# Designing a minibinder against a plasmid stabilisation protein

The target is a plasmid stabilisation system family protein from Pseudomonadota.

Target sequence: MQVEWHPLALEDRDVIVAYLELLNPNAASSVLRGLVLAGDSLALFPTRGRVGLATGTRELVAVWPYLIVYEVDMSSDTARILRIWHVAQDRP

Starting binder: MSLFEKIKEKAEKGIENPESKKATIKDVKEIIEMVKSGEELNLSEKDREKFVDDLELVLAMAEMISERNMGKEALQNLYYNMITVASKHLGQ

Computed backbone of the complex, before any changes:
Amino acid sequence: MQVEWHPLALEDRDVIVAYLELLNPNAASSVLRGLVLAGDSLALFPTRGRVGLATGTRELVAVWPYLIVYEVDMSSDTARILRIWHVAQDRP
Amino acid sequence: MSLFEKIKEKAEKGIENPESKKATIKDVKEIIEMVKSGEELNLSEKDREKFVDDLELVLAMAEMISERNMGKEALQNLYYNMITVASKHLGQ
């Protein structure tokens, strides 16, 4: 199974890392690497995330408090990462 | 058993029945030592160092889990990450 990052998810990741770099650069590096690792794991464990709030999505708490929202597209054999949310944030 | 199979077996037990933050940290440290021992013949020293570095990331994530947020899912996520790192570096 392939793993894809939607452009919006890459933007979410960039925003998170930039914010953390202002607070603690070592934490920013660890969180980035942890998000990438969690995303890569979806190639092996596409259903490790919970059924998401939005229809057709799943949610994985990748690096607390950040969660990956993704979908599994069986027609293309792809896990597609859609967004990264903070668990305390209101979601649409 | 291969190194990958040893790591996978240990991590799958943790996914099935996660015990504690302390036990999970012990498991990650044991896996790091297994990789350092050099039993896998098809890894260069440089590739072995990269493998250990990725496992050190998982260890750091385990150490950051708070006592109040040591739910089953948080511990399971660390074990999923261990298998993912092993798959990446051992070609599984």

All structures and mutation effects here are computed predictions, not experimental measurements.

## 1. D53I, T84K and S87W

Binder D53 forms a salt bridge and a backbone hydrogen bond with target R33. T84 rests against target L37, D40 and S41, while S87 grazes target L44. What happens with D53I, T84K and S87W together?

Computed binding falls sharply, and the model cannot place the mutant reliably. The larger side chains may crowd the interface, but no single mutation can be blamed. The starting design remains the reference, our best so far.

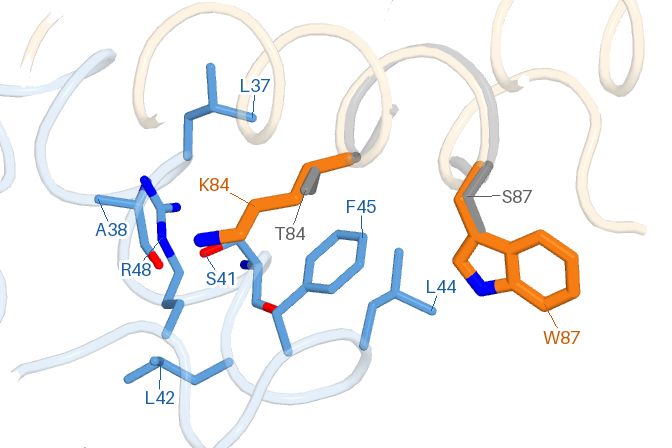
T84K and S87W overlaid on the reference pose near target L37, S41 and L44, with old side chains gray, new ones orange and target residues blue. Here and below, any dashes link polar atoms that lie close in one sampled model; the description keeps to bonds found in a majority of the models.

## 2. D53E and S87K

What if D53E lengthens the acid paired with target R33, while S87K replaces the serine beside target L44?

This mutant ranks lower. E53 hardly reaches R33, although K87 now lies against L44 and binder N77 against target R48. The added packing apparently does not offset the cost of these mutations.

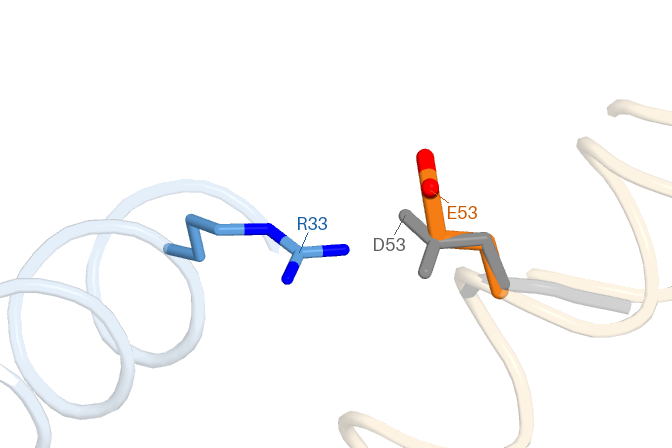
D53E beside target R33.

## 3. Y80L and S87L

Binder Y80 sits against target F45 and R48, and S87 skims target L44. How do two leucines, Y80L and S87L, fare?

The mutant is a much poorer predicted binder. L80 keeps both neighbours and L87 meets L44, but binder N77 loses its hydrogen bond to the target V61 backbone while settling against R48. Leucine may be a poor substitute for tyrosine's broad ring.

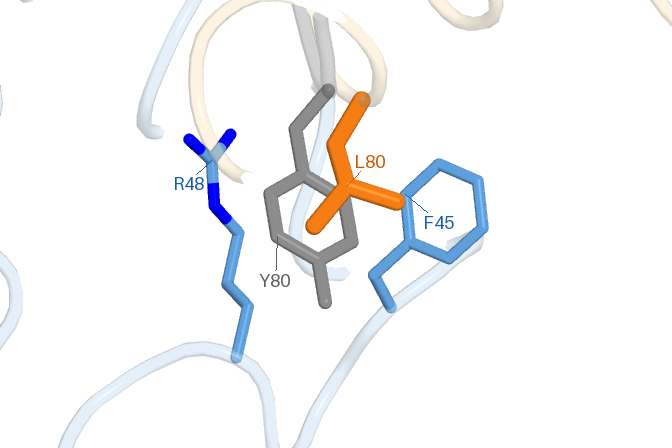
Y80L beside target F45 and R48.

## 4. M61R, N69W and V85W

Binder M61, N69 and V85 touch target G34, W64 and L37, respectively. What comes of enlarging all three through M61R, N69W and V85W?

The mutant is far inferior by the score, with no dependable bound arrangement. Crowding is plausible, though we cannot tell where.

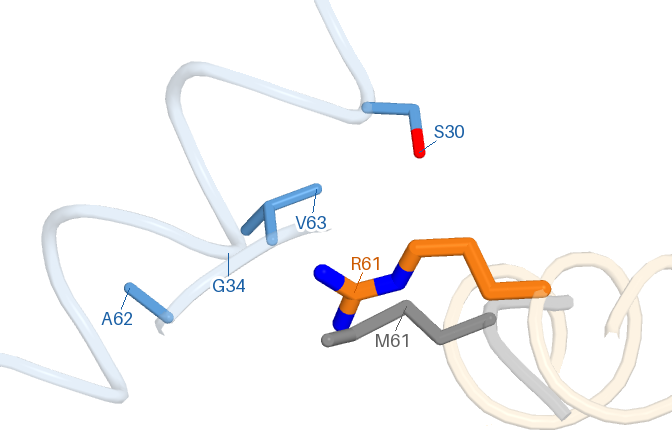
M61R near target S30, G34, A62 and V63.

## 5. D53N

D53N removes the charge that pairs with target R33 while keeping the side chain's size. How much does that charge matter?

Computed binding is about the same, and the reference stays. N53 makes only glancing contact with R33, so this salt bridge and the backbone hydrogen bond appear dispensable.

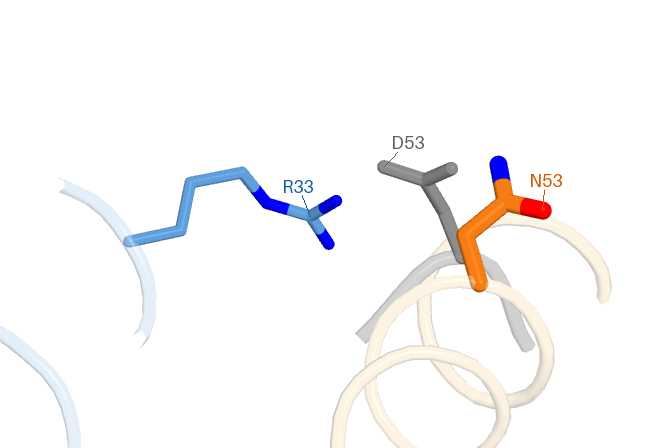
D53N beside target R33.

## 6. N81F

On binder helix 4, N81 touches target L37 and hydrogen-bonds to target R48. What does N81F do by exchanging an amide for a ring?

Computed binding goes up, and this mutant becomes the reference. F81 gives up the hydrogen bond but covers target L37 and A38, while binder N77 gains a hydrogen bond to the target A62 backbone. Burying this nonpolar patch probably outweighs the lost polar contact.

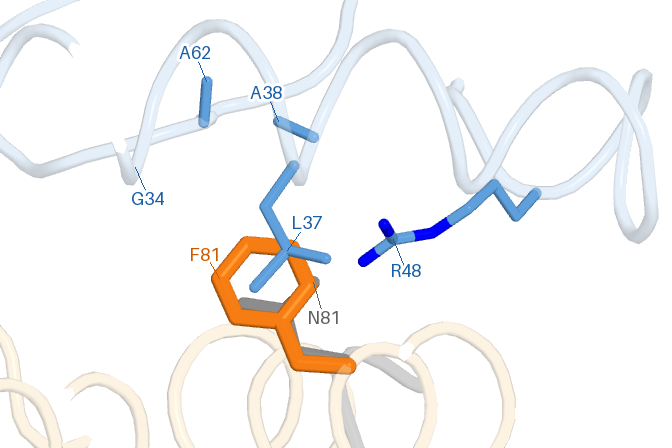
N81F among target L37, A38, R48 and A62.

## 7. L41A, L57D and F81Y

Binder loop residue L41 has no stable target contact, L57 touches target S30 and R33, and F81 covers target L37 and A38. Where do L41A, L57D and F81Y take us?

The mutant is less likely to bind, by the model. D57 forms a salt bridge with R33, but binder D53 and D54 lose theirs. Y81 adds contact with target S41 and hydrogen-bonds to the target A62 backbone, while binder N77 loses that bond. The new polar groups seem merely to displace existing partners.

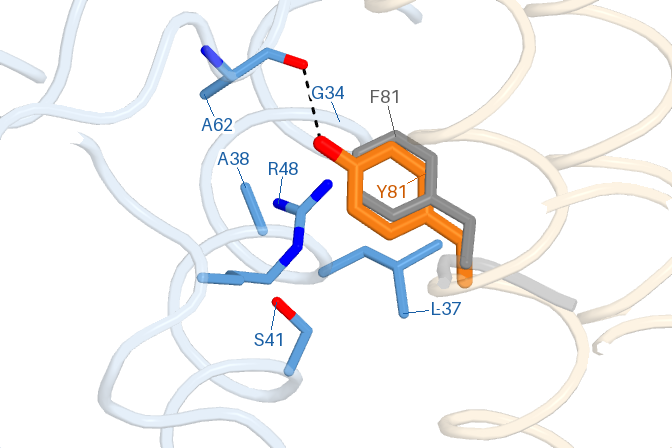
F81Y among target L37, A38, S41 and A62.

## 8. L57I

L57I moves a branch in the helix 3 side chain lying against target S30 and R33. Does the model distinguish the two isomers?

It does, ranking the mutant lower. I57 keeps R33 but loses S30, suggesting that branching close to the backbone fits this surface less well.

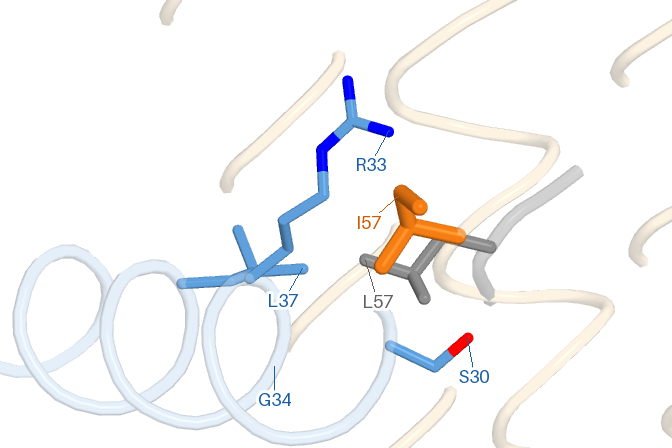
L57I near target S30, R33, G34 and L37.

## 9. N77F

Binder N77 hydrogen-bonds to target R48 and the target A62 backbone. What does the amide-to-ring exchange N77F do here?

Computed binding drops steeply, and no trustworthy pose emerges. A phenyl ring is bulkier and cannot replace the amide's hydrogen bonds, so this site probably needs a compact polar group.

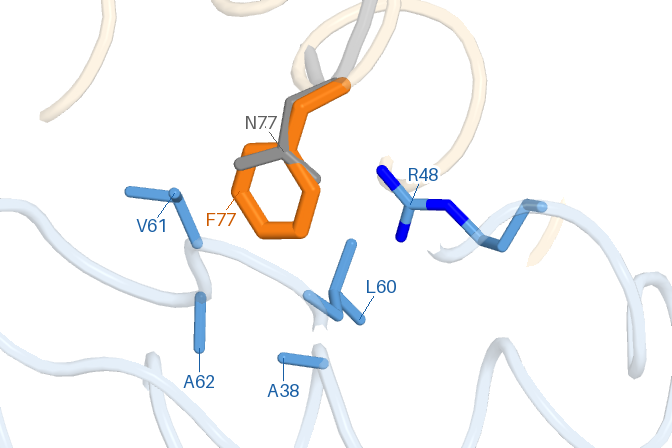
N77F overlaid on the reference pose near target R48, V61 and A62.

## 10. M61I, N77L and T84W

In the reference, M61 touches target V63, N77 bonds to target R48 and A62, and T84 meets target L37, D40 and S41. How does the combination M61I, N77L and T84W perform?

It ranks far lower, and its placement is uncertain. Losing the amide at 77 may again be costly, though tryptophan at 84 could also obstruct binding.

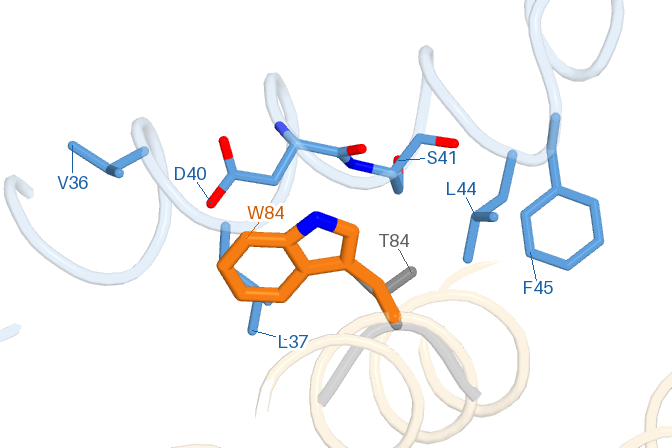
T84W overlaid on the reference pose near target L37, D40 and S41.

## 11. L57F and N69F

Binder L57 contacts target S30 and R33, while loop residue N69 leans on target W64. What follows from two phenylalanines, L57F and N69F?

The mutant is superior by the score, and both mutations join N81F in the reference. F57 spreads across target S30, R33, G34 and L37, whereas F69 finds no lasting contact. Wider coverage at 57 is a plausible explanation, but neither mutation is tested alone.

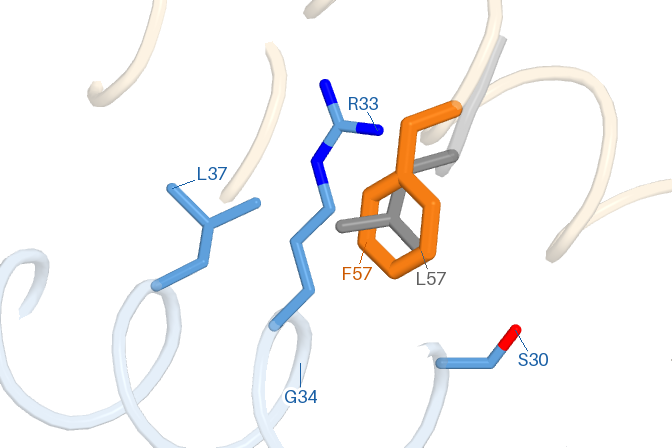
L57F near target S30, R33, G34 and L37.

## 12. D53E, I83M and T84A

Binder D53 pairs with target R33, I83 touches target F45, and T84 meets target L37, D40 and S41. What is the net effect of D53E, I83M and T84A?

Computed binding goes down. M83 adds target L44 and binder I15 reaches F45, but E53 only brushes R33 and A84 loses L37. Since D53N shows little cost for losing that salt bridge, reduced packing at 84 is a reasonable suspect.

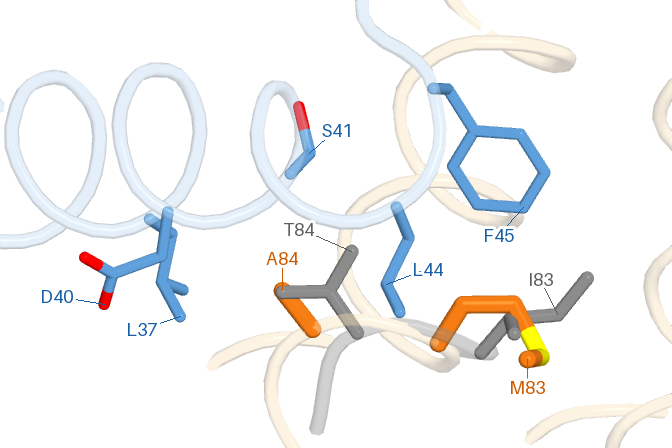
T84A and I83M near target L37, D40, S41, L44 and F45.

## 13. L41A

Binder L41 has no persistent partner on the target. What does L41A do alone?

The ranking is essentially unchanged, and the reference keeps leucine. A41 likewise makes no steady contact, which suggests that the loss in mutant 7 comes from its other mutations.

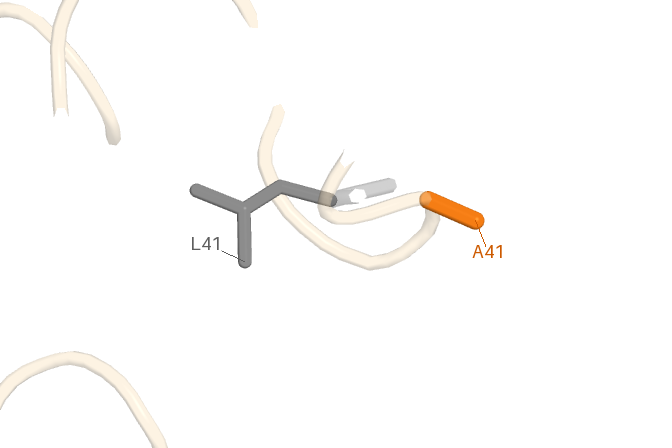
L41A, with no target residue close enough to draw.

## 14. F57I, I65T and S66P

Binder F57 spans target S30, R33, G34 and L37, while loop residues I65 and S66 lack stable target contacts. How do F57I, I65T and S66P balance out?

The mutant is a better predicted binder, and all three mutations enter the reference. I57 retains only R33, but T65 and P66 both settle against target W64. Binder M61 gains target G34 and V63, and binder M64 gains target V31, although binder N77 loses its bond to target A62. Because isoleucine at 57 is unfavorable in mutant 8, the gain plausibly comes from the loop, which proline may stiffen.

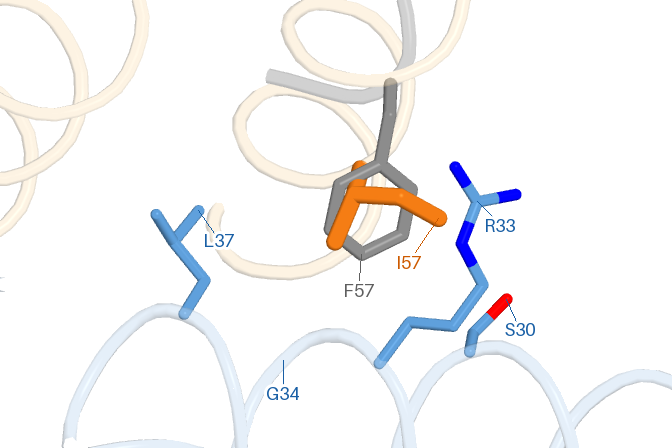
F57I near target S30, R33, G34 and L37.

## 15. I83Y

Binder I83 rests on target F45. What if I83Y gives that ring an aromatic neighbour?

The mutant is inferior by the score. Y83 keeps F45, and both it and binder T84 gain target L44. These contacts do not explain the decline.

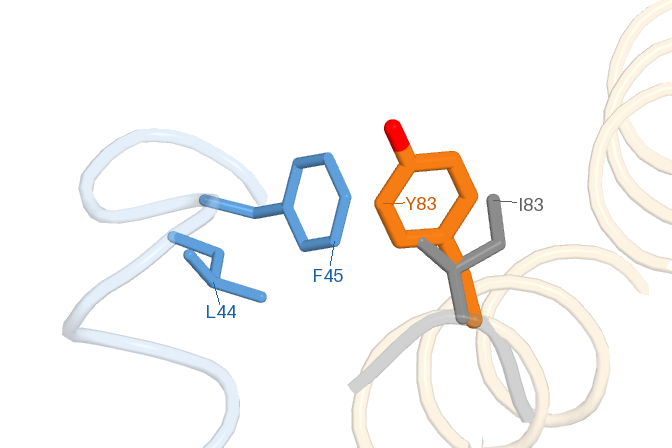
I83Y beside target L44 and F45.

## 16. D54S and E73I

Binder D54 forms a salt bridge with target R33, while E73 forms one with target R50 and touches target V61. What happens when D54S and E73I remove both charges?

Computed binding holds about level, and the reference stays. S54 scarcely meets R33, and I73 only skims target R48 and V61. These bridges may contribute little because water competes for the charged groups.

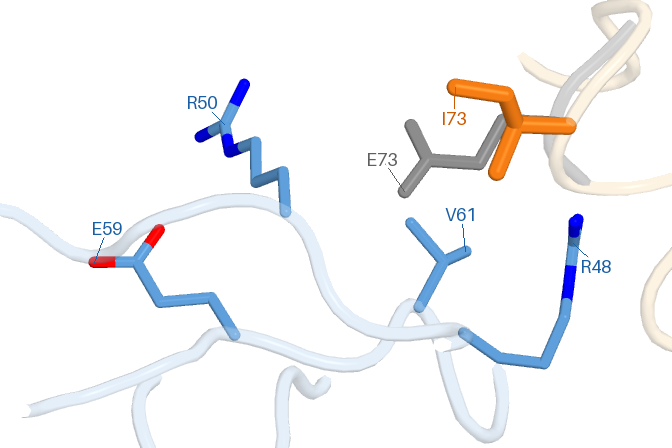
E73I near target R48, R50, E59 and V61.

## 17. V85Y

Binder V85 sits against target L37. How does this contact respond to V85Y?

The mutant is far less likely to bind, by the model, which finds no reliable pose. Together with mutant 4, which carries V85W, this suggests too little room for a large ring.

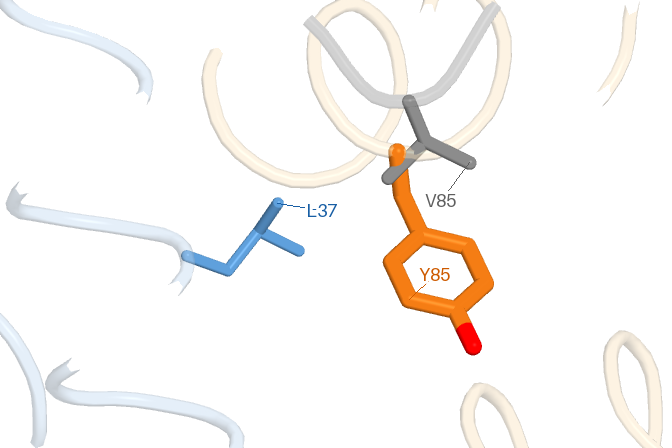
V85Y overlaid on the reference pose beside target L37.

## 18. Y80E and F81H

Binder Y80 lies against target F45 and R48, and F81 now contacts target L37, A38, S41 and A62. What does the more polar pair Y80E and F81H bring?

It ranks much lower. E80 keeps both neighbours and adds a salt bridge to R48, but H81 retains only L37 and A38. Binder N77 gains packing and a backbone hydrogen bond with R48, while binder M64, E73 and Q76 lose interactions with target V31, V61 and R48, respectively. A new charge pair apparently cannot replace the original rings' packing.

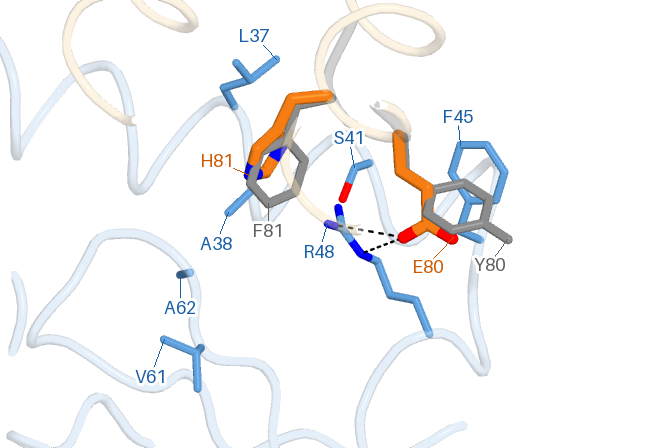
F81H and Y80E among target L37, A38, F45 and R48.

## 19. I57M and Y80L

Binder I57 touches target R33, and Y80 meets target F45 and R48. What should we expect from I57M with Y80L?

Computed binding goes down greatly. M57 adds target G34 and L37, and binder D53 and N77 gain backbone hydrogen bonds with R33 and R48, respectively. However, binder M61, M64 and E73 lose their respective contacts with target G34, V31 and V61. Every mutant lacking Y80 ranks far lower, which implicates the tyrosine, although it is never changed alone.

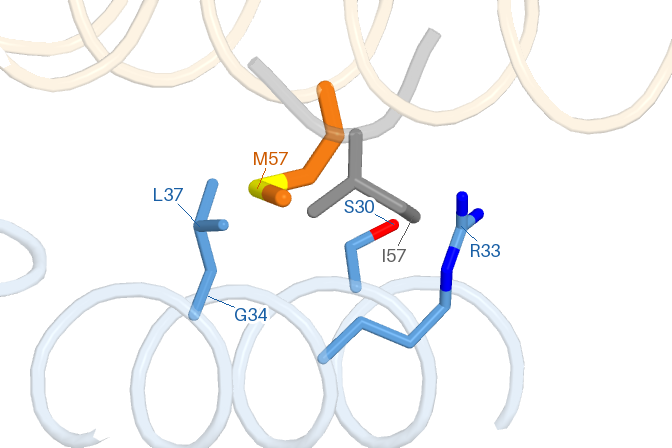
I57M near target S30, R33, G34 and L37.

## The final design and what the target wants

Mutant 14 is the best overall and a far better predicted binder than the start. It carries L57I, I65T, S66P, N69F and N81F.

Final binder: MSLFEKIKEKAEKGIENPESKKATIKDVKEIIEMVKSGEELNLSEKDREKFVDDLEIVLAMAEMTPERFMGKEALQNLYYFMITVASKHLGQ

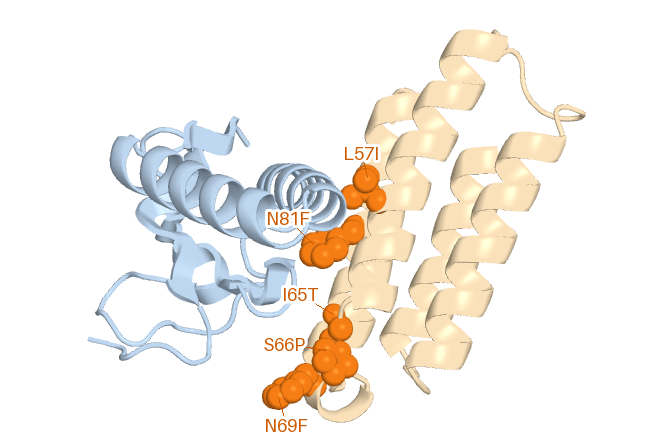
The final complex, with the target pale blue, the binder pale orange and side chains that differ from the start as orange spheres.

The predictions favor an interface built around binder helix 4. Position 81 suits a nonpolar ring over target L37 and A38, the only gain isolated by a single mutation. Position 80 appears to need tyrosine against target F45 and R48, and position 77 a compact amide that bonds to R48 and the nearby target backbone. Modest side chains suit the rest: binder I83 against target F45, and binder T84 and V85 against target L37.

On helix 3, the predictions favor hydrophobic residues at 57, 61 and 64, facing target R33, G34 and V31, respectively. Isoleucine need not be the best choice at 57. In the adjoining loop, binder T65, P66 and F69 all meet target W64 in the final model, though their separate contributions are unknown.

The predictions argue against large rings at 77, 83 and 85, and against making 80 and 81 more polar together. They give little weight to the salt bridges from binder 53, 54 and 73, favoring close-fitting nonpolar contacts around a preserved N77.